A binder to this site on a tyrosine-specific protein phosphatase domain-containing protein from Pseudomonadaceae faces a mixed chemical problem. Acidic side chains, which are costly to strip of water, lie beside tyrosines and aliphatic groups, which favor burial. All structures and outcomes described here come from computation, not from experiment.

Target sequence: MHRTIPSCIFLSRSDAEAHAPGPDWHLLSISDGLEDQACIDEARWKSVSYHHFIDAGFDEEVIEIYGPDFERNYVDYLLSSKADVLRERIREIADQGENIAVNCQAGRSRSAAVALYISKHHGYQLHKPTPDANQCVYRMLANDVHLMAAYRAARTPVEPEAPKRSLLSAIKSLFS

Starting binder sequence: QLPPQFKSTEERRAALYALIMINNALWAQRRANRESGRSTPETEAEIQRQLDATQQEIDEAKQ

Computed backbone of the complex, before any changes:
Amino acid sequence: MHRTIPSCIFLSRSDAEAHAPGPDWHLLSISDGLEDQACIDEARWKSVSYHHFIDAGFDEEVIEIYGPDFERNYVDYLLSSKADVLRERIREIADQGENIAVNCQAGRSRSAAVALYISKHHGYQLHKPTPDANQCVYRMLANDVHLMAAYRAARTPVEPEAPKRSLLSAIKSLFS
Amino acid sequence: QLPPQFKSTEERRAALYALIMINNALWAQRRANRESGRSTPETEAEIQRQLDATQQEIDEAKQ
């Protein structure tokens, strides 16, 4: 039956490990990496996929500041390739109109951002507010126009700015 | 608006660059500790304290 609006929820690692809302739910399980991955009883879920990125973010200003060094300094973040994988998995589930749970460690930031994206982009019902949603994660999934423009500009190097001395002075003052 | 601790936009940008480098180095250290089996509750707590302090400085510099 495809008349029912599917639901998405976000929850902590502990809650996702303890039980599933039902055997017809899909889980997107977020952790920093393989070493802190949730121990999910996969038999309780219709599917489980694991996604690795940290609970941190960047914006246009951060990307501009780093310039061509940006991606190599942000390897653990939700960069384009990881965002593409997660977005495609969400699309696959949403095409079937099936319910989605998302967990991260605390169940407040990364998982809330993904759940917000599923709600806004795929029309899923989200029953809880997301005041602490990681904005970088949301904007990367949603292909935010301004963030993507900065991302593309960083990949196309321009001639560097000249005044290295003022930069070094500011760095030294931070360490004093 | 330039936060009052900075004399110029260039100084603020340099501060942000340094803080972000520190933040990313802390995450890399946390990953290395976990992968090598050197992670303990004490090392995790110390890295978290440093991440929190660094994030507070980033937030102040971006205001």

The 63-residue minibinder meets the target through its first helix, which holds every position changed below except Lys62, on the second. Each step modifies the best design so far and is compared with it, and changes carry forward only where stated.

If R12A and A18E are built into the binder, the target is predicted to find it a far looser partner. Binder Arg12 gives up a salt bridge to target Glu61, and position 18 acquires a charge near target Leu174. Either could be costly, but the variant cannot be placed reliably.

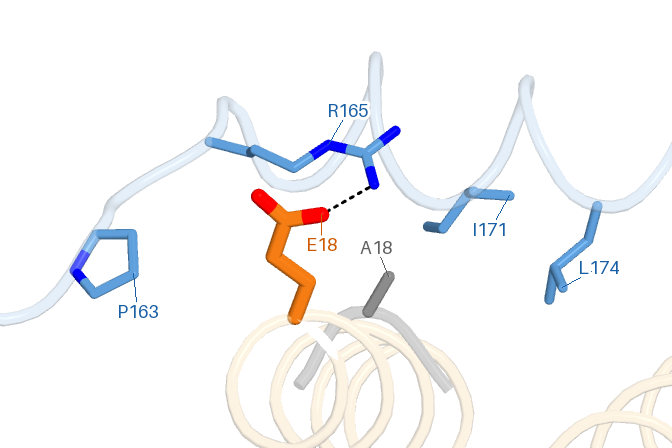
A18E near target Pro163, Arg165, Ile171 and Leu174, with the old side chain gray, the new one orange and target residues blue. Each close-up shows one of several predicted models, with close polar atoms joined by dashes; the text follows the consensus of the predictions, so the two can differ.

The variant with L16R and I20K is expected to associate less readily. The original side chains rest against target Val62, Ile65, Tyr66 and Tyr74. Charges plausibly suit this nonpolar patch poorly, although the new arrangement is uncertain.

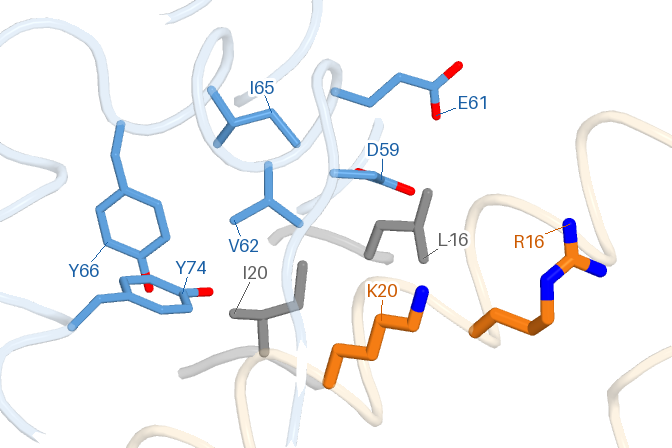
I20K and L16R with target Asp59, Glu61, Val62, Ile65, Tyr66 and Tyr74.

The R12N, N24V mutant is classed by prediction as strongly affinity-reducing. Its geometry is unresolved, but asparagine lacks the charge to pair with target Glu61, and valine cannot reproduce the side-chain hydrogen bonds from binder Asn24 to target Asn73 and Tyr77.

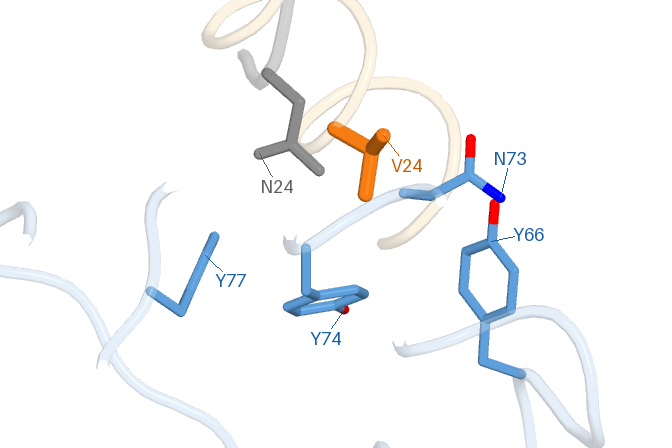
N24V with target Tyr66, Asn73, Tyr74 and Tyr77.

Per the model, Y17F with K62N probably impairs recognition severely. Binder Tyr17, which lies against target Ile65 and Tyr66, loses its hydroxyl, while Lys62 loses the charge that pairs with target Asp59 and Glu61. No dependable structure emerges.

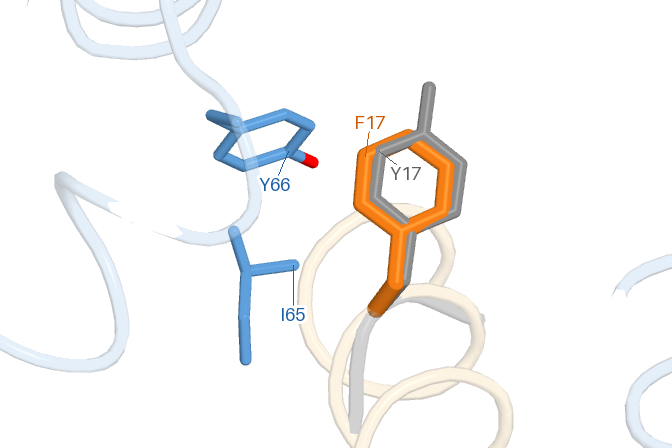
Y17F, laid onto the earlier design's pose, with target Ile65 and Tyr66.

With E11I and I22M, the binder becomes a looser partner in the prediction. Position 11 loses its marginal contact with target Ala170 and Ser173, and position 22 has no steady partner before or after. The contacts explain little here.

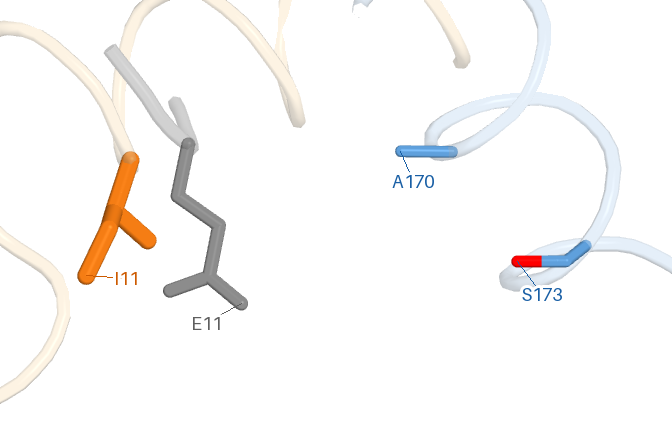
E11I with target Ala170 and Ser173.

The E11G, E35D variant is modelled as associating less readily. Glycine may destabilize the helix, and aspartate shortens a side chain that lay against the target's own Glu35. Without a trustworthy placement, both explanations are tentative.

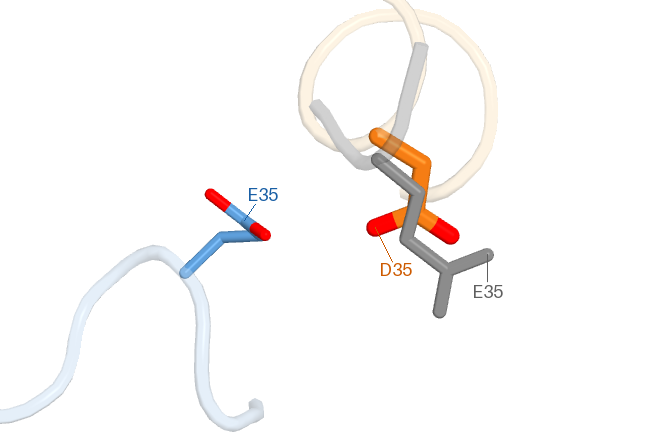
The binder's E35D change beside target Glu35.

The next step, R12Y with E35P, is computed to be affinity-reducing. Tyrosine still touches target Glu61 but cannot form the salt bridge, and proline, a poor helix former, leaves target Glu35. New contacts from binder Trp27 and Arg34 apparently do not compensate.

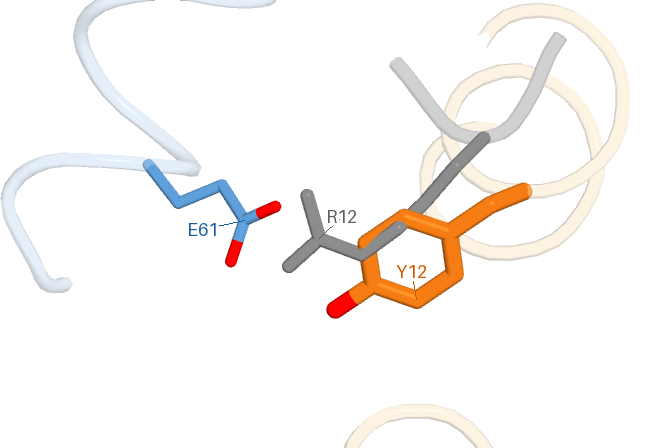
R12Y with target Glu61.

According to the model, A25M with W27H probably leaves recognition intact. Position 25 stays out of the interface, and histidine meets target Ile54 as tryptophan did, suggesting that a smaller ring suffices. Binder Arg30 gains a salt bridge to target Asp32, but the pair is not retained.

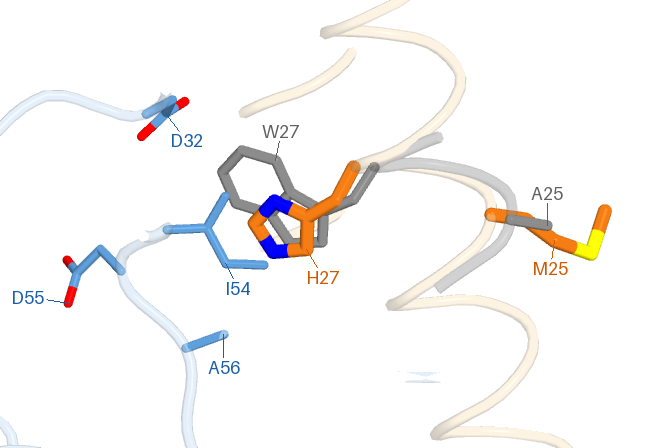
W27H and A25M with target Asp32, Ile54, Asp55 and Ala56.

If R13V and I20M are introduced, the target is predicted to find the binder a far tighter partner. Position 13 trades a salt bridge with target Glu64 for packing against Ile65. Binder Met20 keeps the contacts with target Val62, Tyr66 and Tyr74, while binder Asn24 settles against target Tyr77. Added nonpolar burial and methionine's flexibility may both contribute. Both changes carry forward.

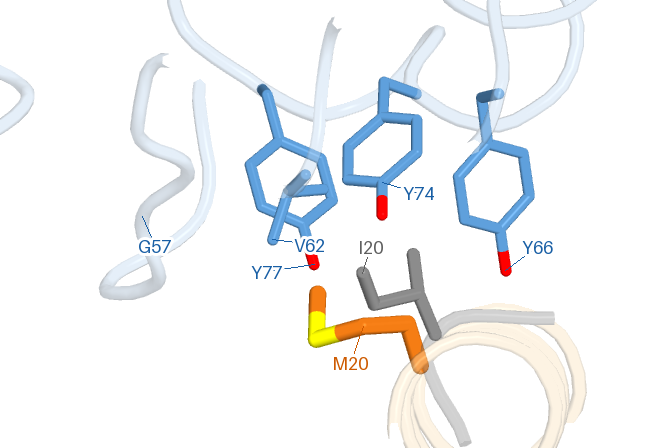
I20M with target Gly57, Val62, Tyr66, Tyr74 and Tyr77.

The N24K, R31A variant is expected to associate far less readily than this new best design so far. Lysine hydrogen-bonds to target Asn73 but abandons Tyr74 and Tyr77, and alanine removes the salt bridge to target Asp76. Binder Arg34 also loses contact with target Asp36.

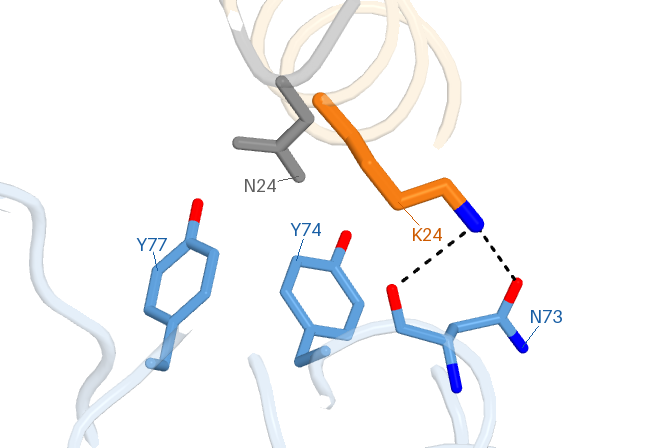
N24K with target Asn73, Tyr74 and Tyr77.

For W27H with K62L, the predicted class is strongly affinity-reducing, and the binding geometry is unclear. Because histidine was tolerated earlier, suspicion falls on the loss of binder Lys62's salt bridges to target Asp59 and Glu61.

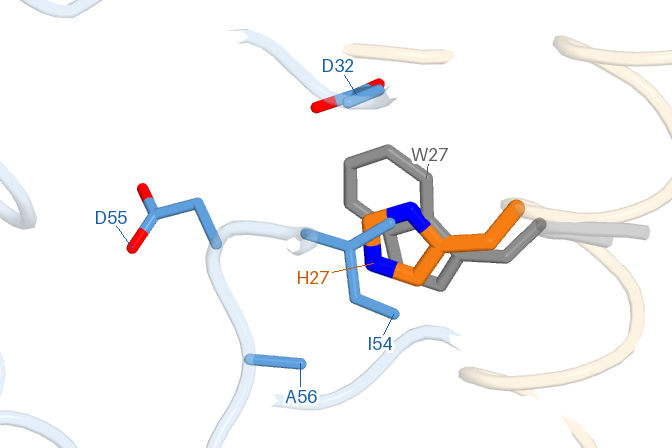
W27H with target Asp32, Ile54, Asp55 and Ala56.

The model suggests that Y17F with R30F impairs recognition. Binder Phe17 preserves the contacts with target Ile65 and Tyr66, position 30 still only grazes target Asp32, and binder Arg31 gains contacts. These interactions do not account for the decline.

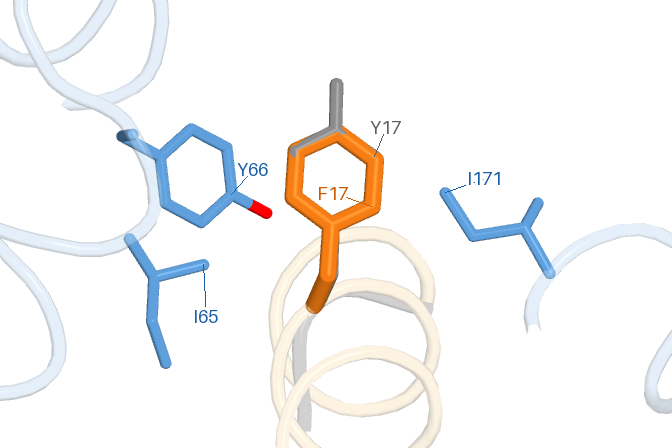
Y17F with target Ile65, Tyr66 and Ile171.

Introducing N24H and R31K gives a far looser partner in the prediction. Lysine maintains the salt bridge to target Asp76. Histidine keeps the hydrogen bond to the target's Asn73 backbone but loses Tyr74 and Tyr77, which suggests that asparagine's particular size and bonding geometry matter.

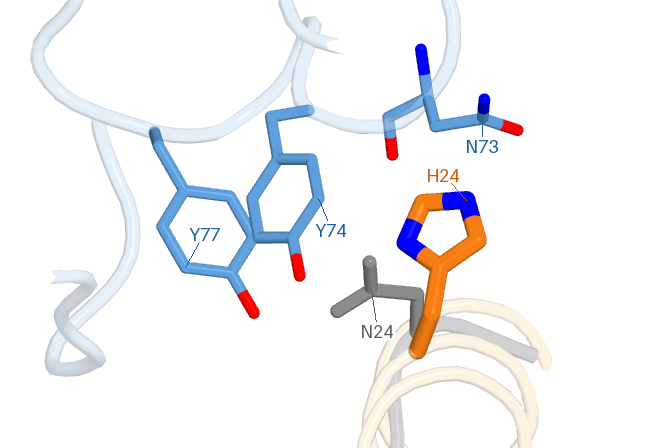
N24H with target Asn73, Tyr74 and Tyr77.

The variant carrying E11L and A14F is computed to associate far less readily. Binder Ala14 fits against target Ala170 and Ile171, and Glu11 brushes target Leu174, whereas neither replacement holds a stable contact. Phenylalanine may be too large for this close approach.

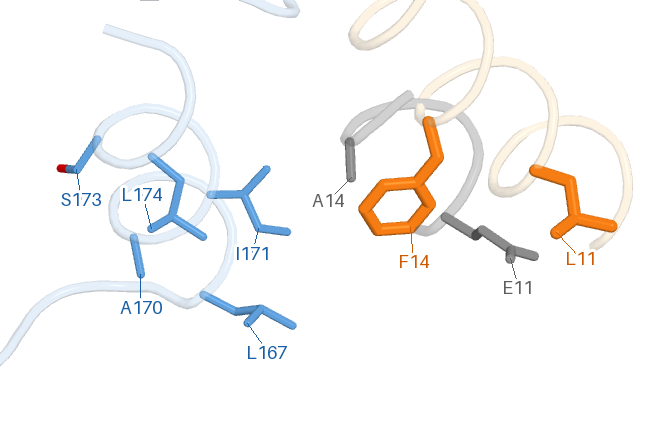
A14F and E11L with target Leu167, Ala170, Ile171, Ser173 and Leu174.

R12A with E35P is classed as affinity-reducing by the model. Target Glu61 loses its salt bridges to both binder Arg12 and Lys62, while position 35 remains peripheral. Extra contacts from binder Trp27 and Arg31 seem insufficient to offset this.

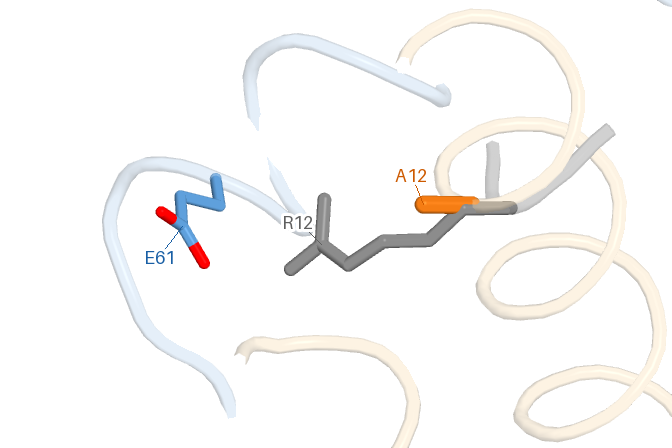
R12A with target Glu61.

Per the model, A18L with W27H probably enhances recognition. Leucine reaches target Phe175, where alanine had no steady partner, and histidine stays on target Ile54. Binder Glu11 now rests against target Leu174, and binder Arg30 pairs with target Asp32. The added hydrophobic contact is a plausible cause, though neither change is tested alone. Both carry forward.

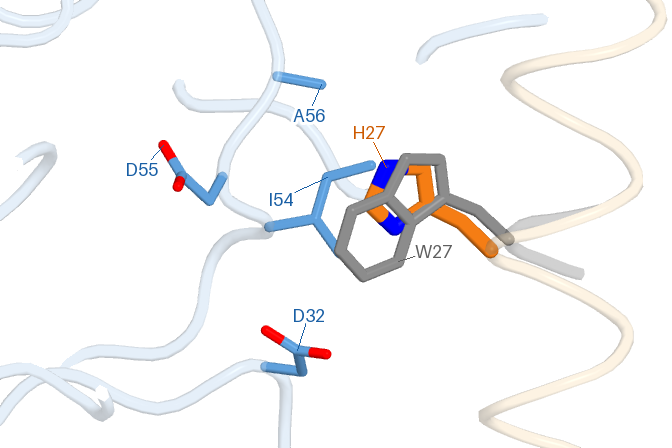
W27H with target Asp32, Ile54, Asp55 and Ala56.

If M21R and R31N are added, the expected result is a far looser partner than the updated best design so far. Position 21 keeps its backbone hydrogen bond to target Tyr66 and adds packing, but position 31's salt bridge to target Asp76 becomes a hydrogen bond. Binder Glu11 and Ala14 also lose their packing, suggesting a wider shift.

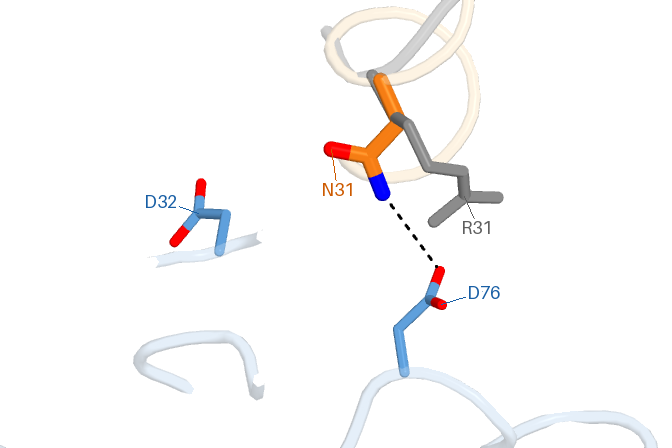
R31N with target Asp32 and Asp76.

The E10P, A15E variant is predicted to associate far less readily. Light contacts with target Ser166, Ala170 and Leu174 disappear, and binder Glu11 and Ala14 lose packing on the same target helix. Proline may distort the binder's helix, and glutamate may be unwelcome beside leucine.

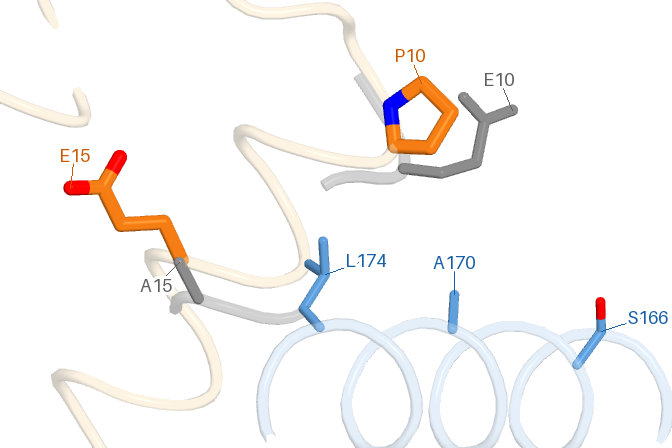
E10P and A15E with target Ser166, Ala170 and Leu174.

The best design overall combines R13V, A18L, I20M and W27H. Its interface is modelled with confidence, and it is predicted to bind far better than the start.

Final binder sequence: QLPPQFKSTEERVAALYLLMMINNALHAQRRANRESGRSTPETEAEIQRQLDATQQEIDEAKQ

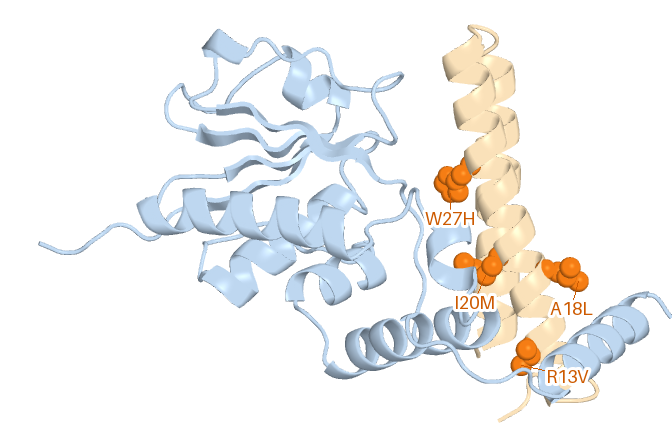
The final complex, with the target pale blue, the binder pale orange and side chains that differ from the start as orange spheres.

For this target, the predictions favor a nonpolar center flanked by positive charge. Binder Val13, Leu16, Tyr17 and Met20 cover the patch formed by target Val62, Ile65, Tyr66 and Tyr74. A small Ala14 and a longer Leu18 on the binder meet target Ala170, Ile171 and Phe175. Binder Asn24 links the target's Asn73 backbone to Tyr77, and either histidine or tryptophan at position 27 covers target Ile54. At the flanks, binder Arg12 and Lys62 serve the target's Asp59 and Glu61 patch, while binder Arg30, Arg31 and Arg34 engage target Asp32, Asp36 and Asp76.

The predictions disfavor removing the tested flanking charges, replacing Asn24 or Tyr17, adding bulk at position 14, placing charge at positions 15, 16, 18 or 20, and putting proline or glycine in the first helix. Because the changes all come in pairs, each single-position preference remains an inference.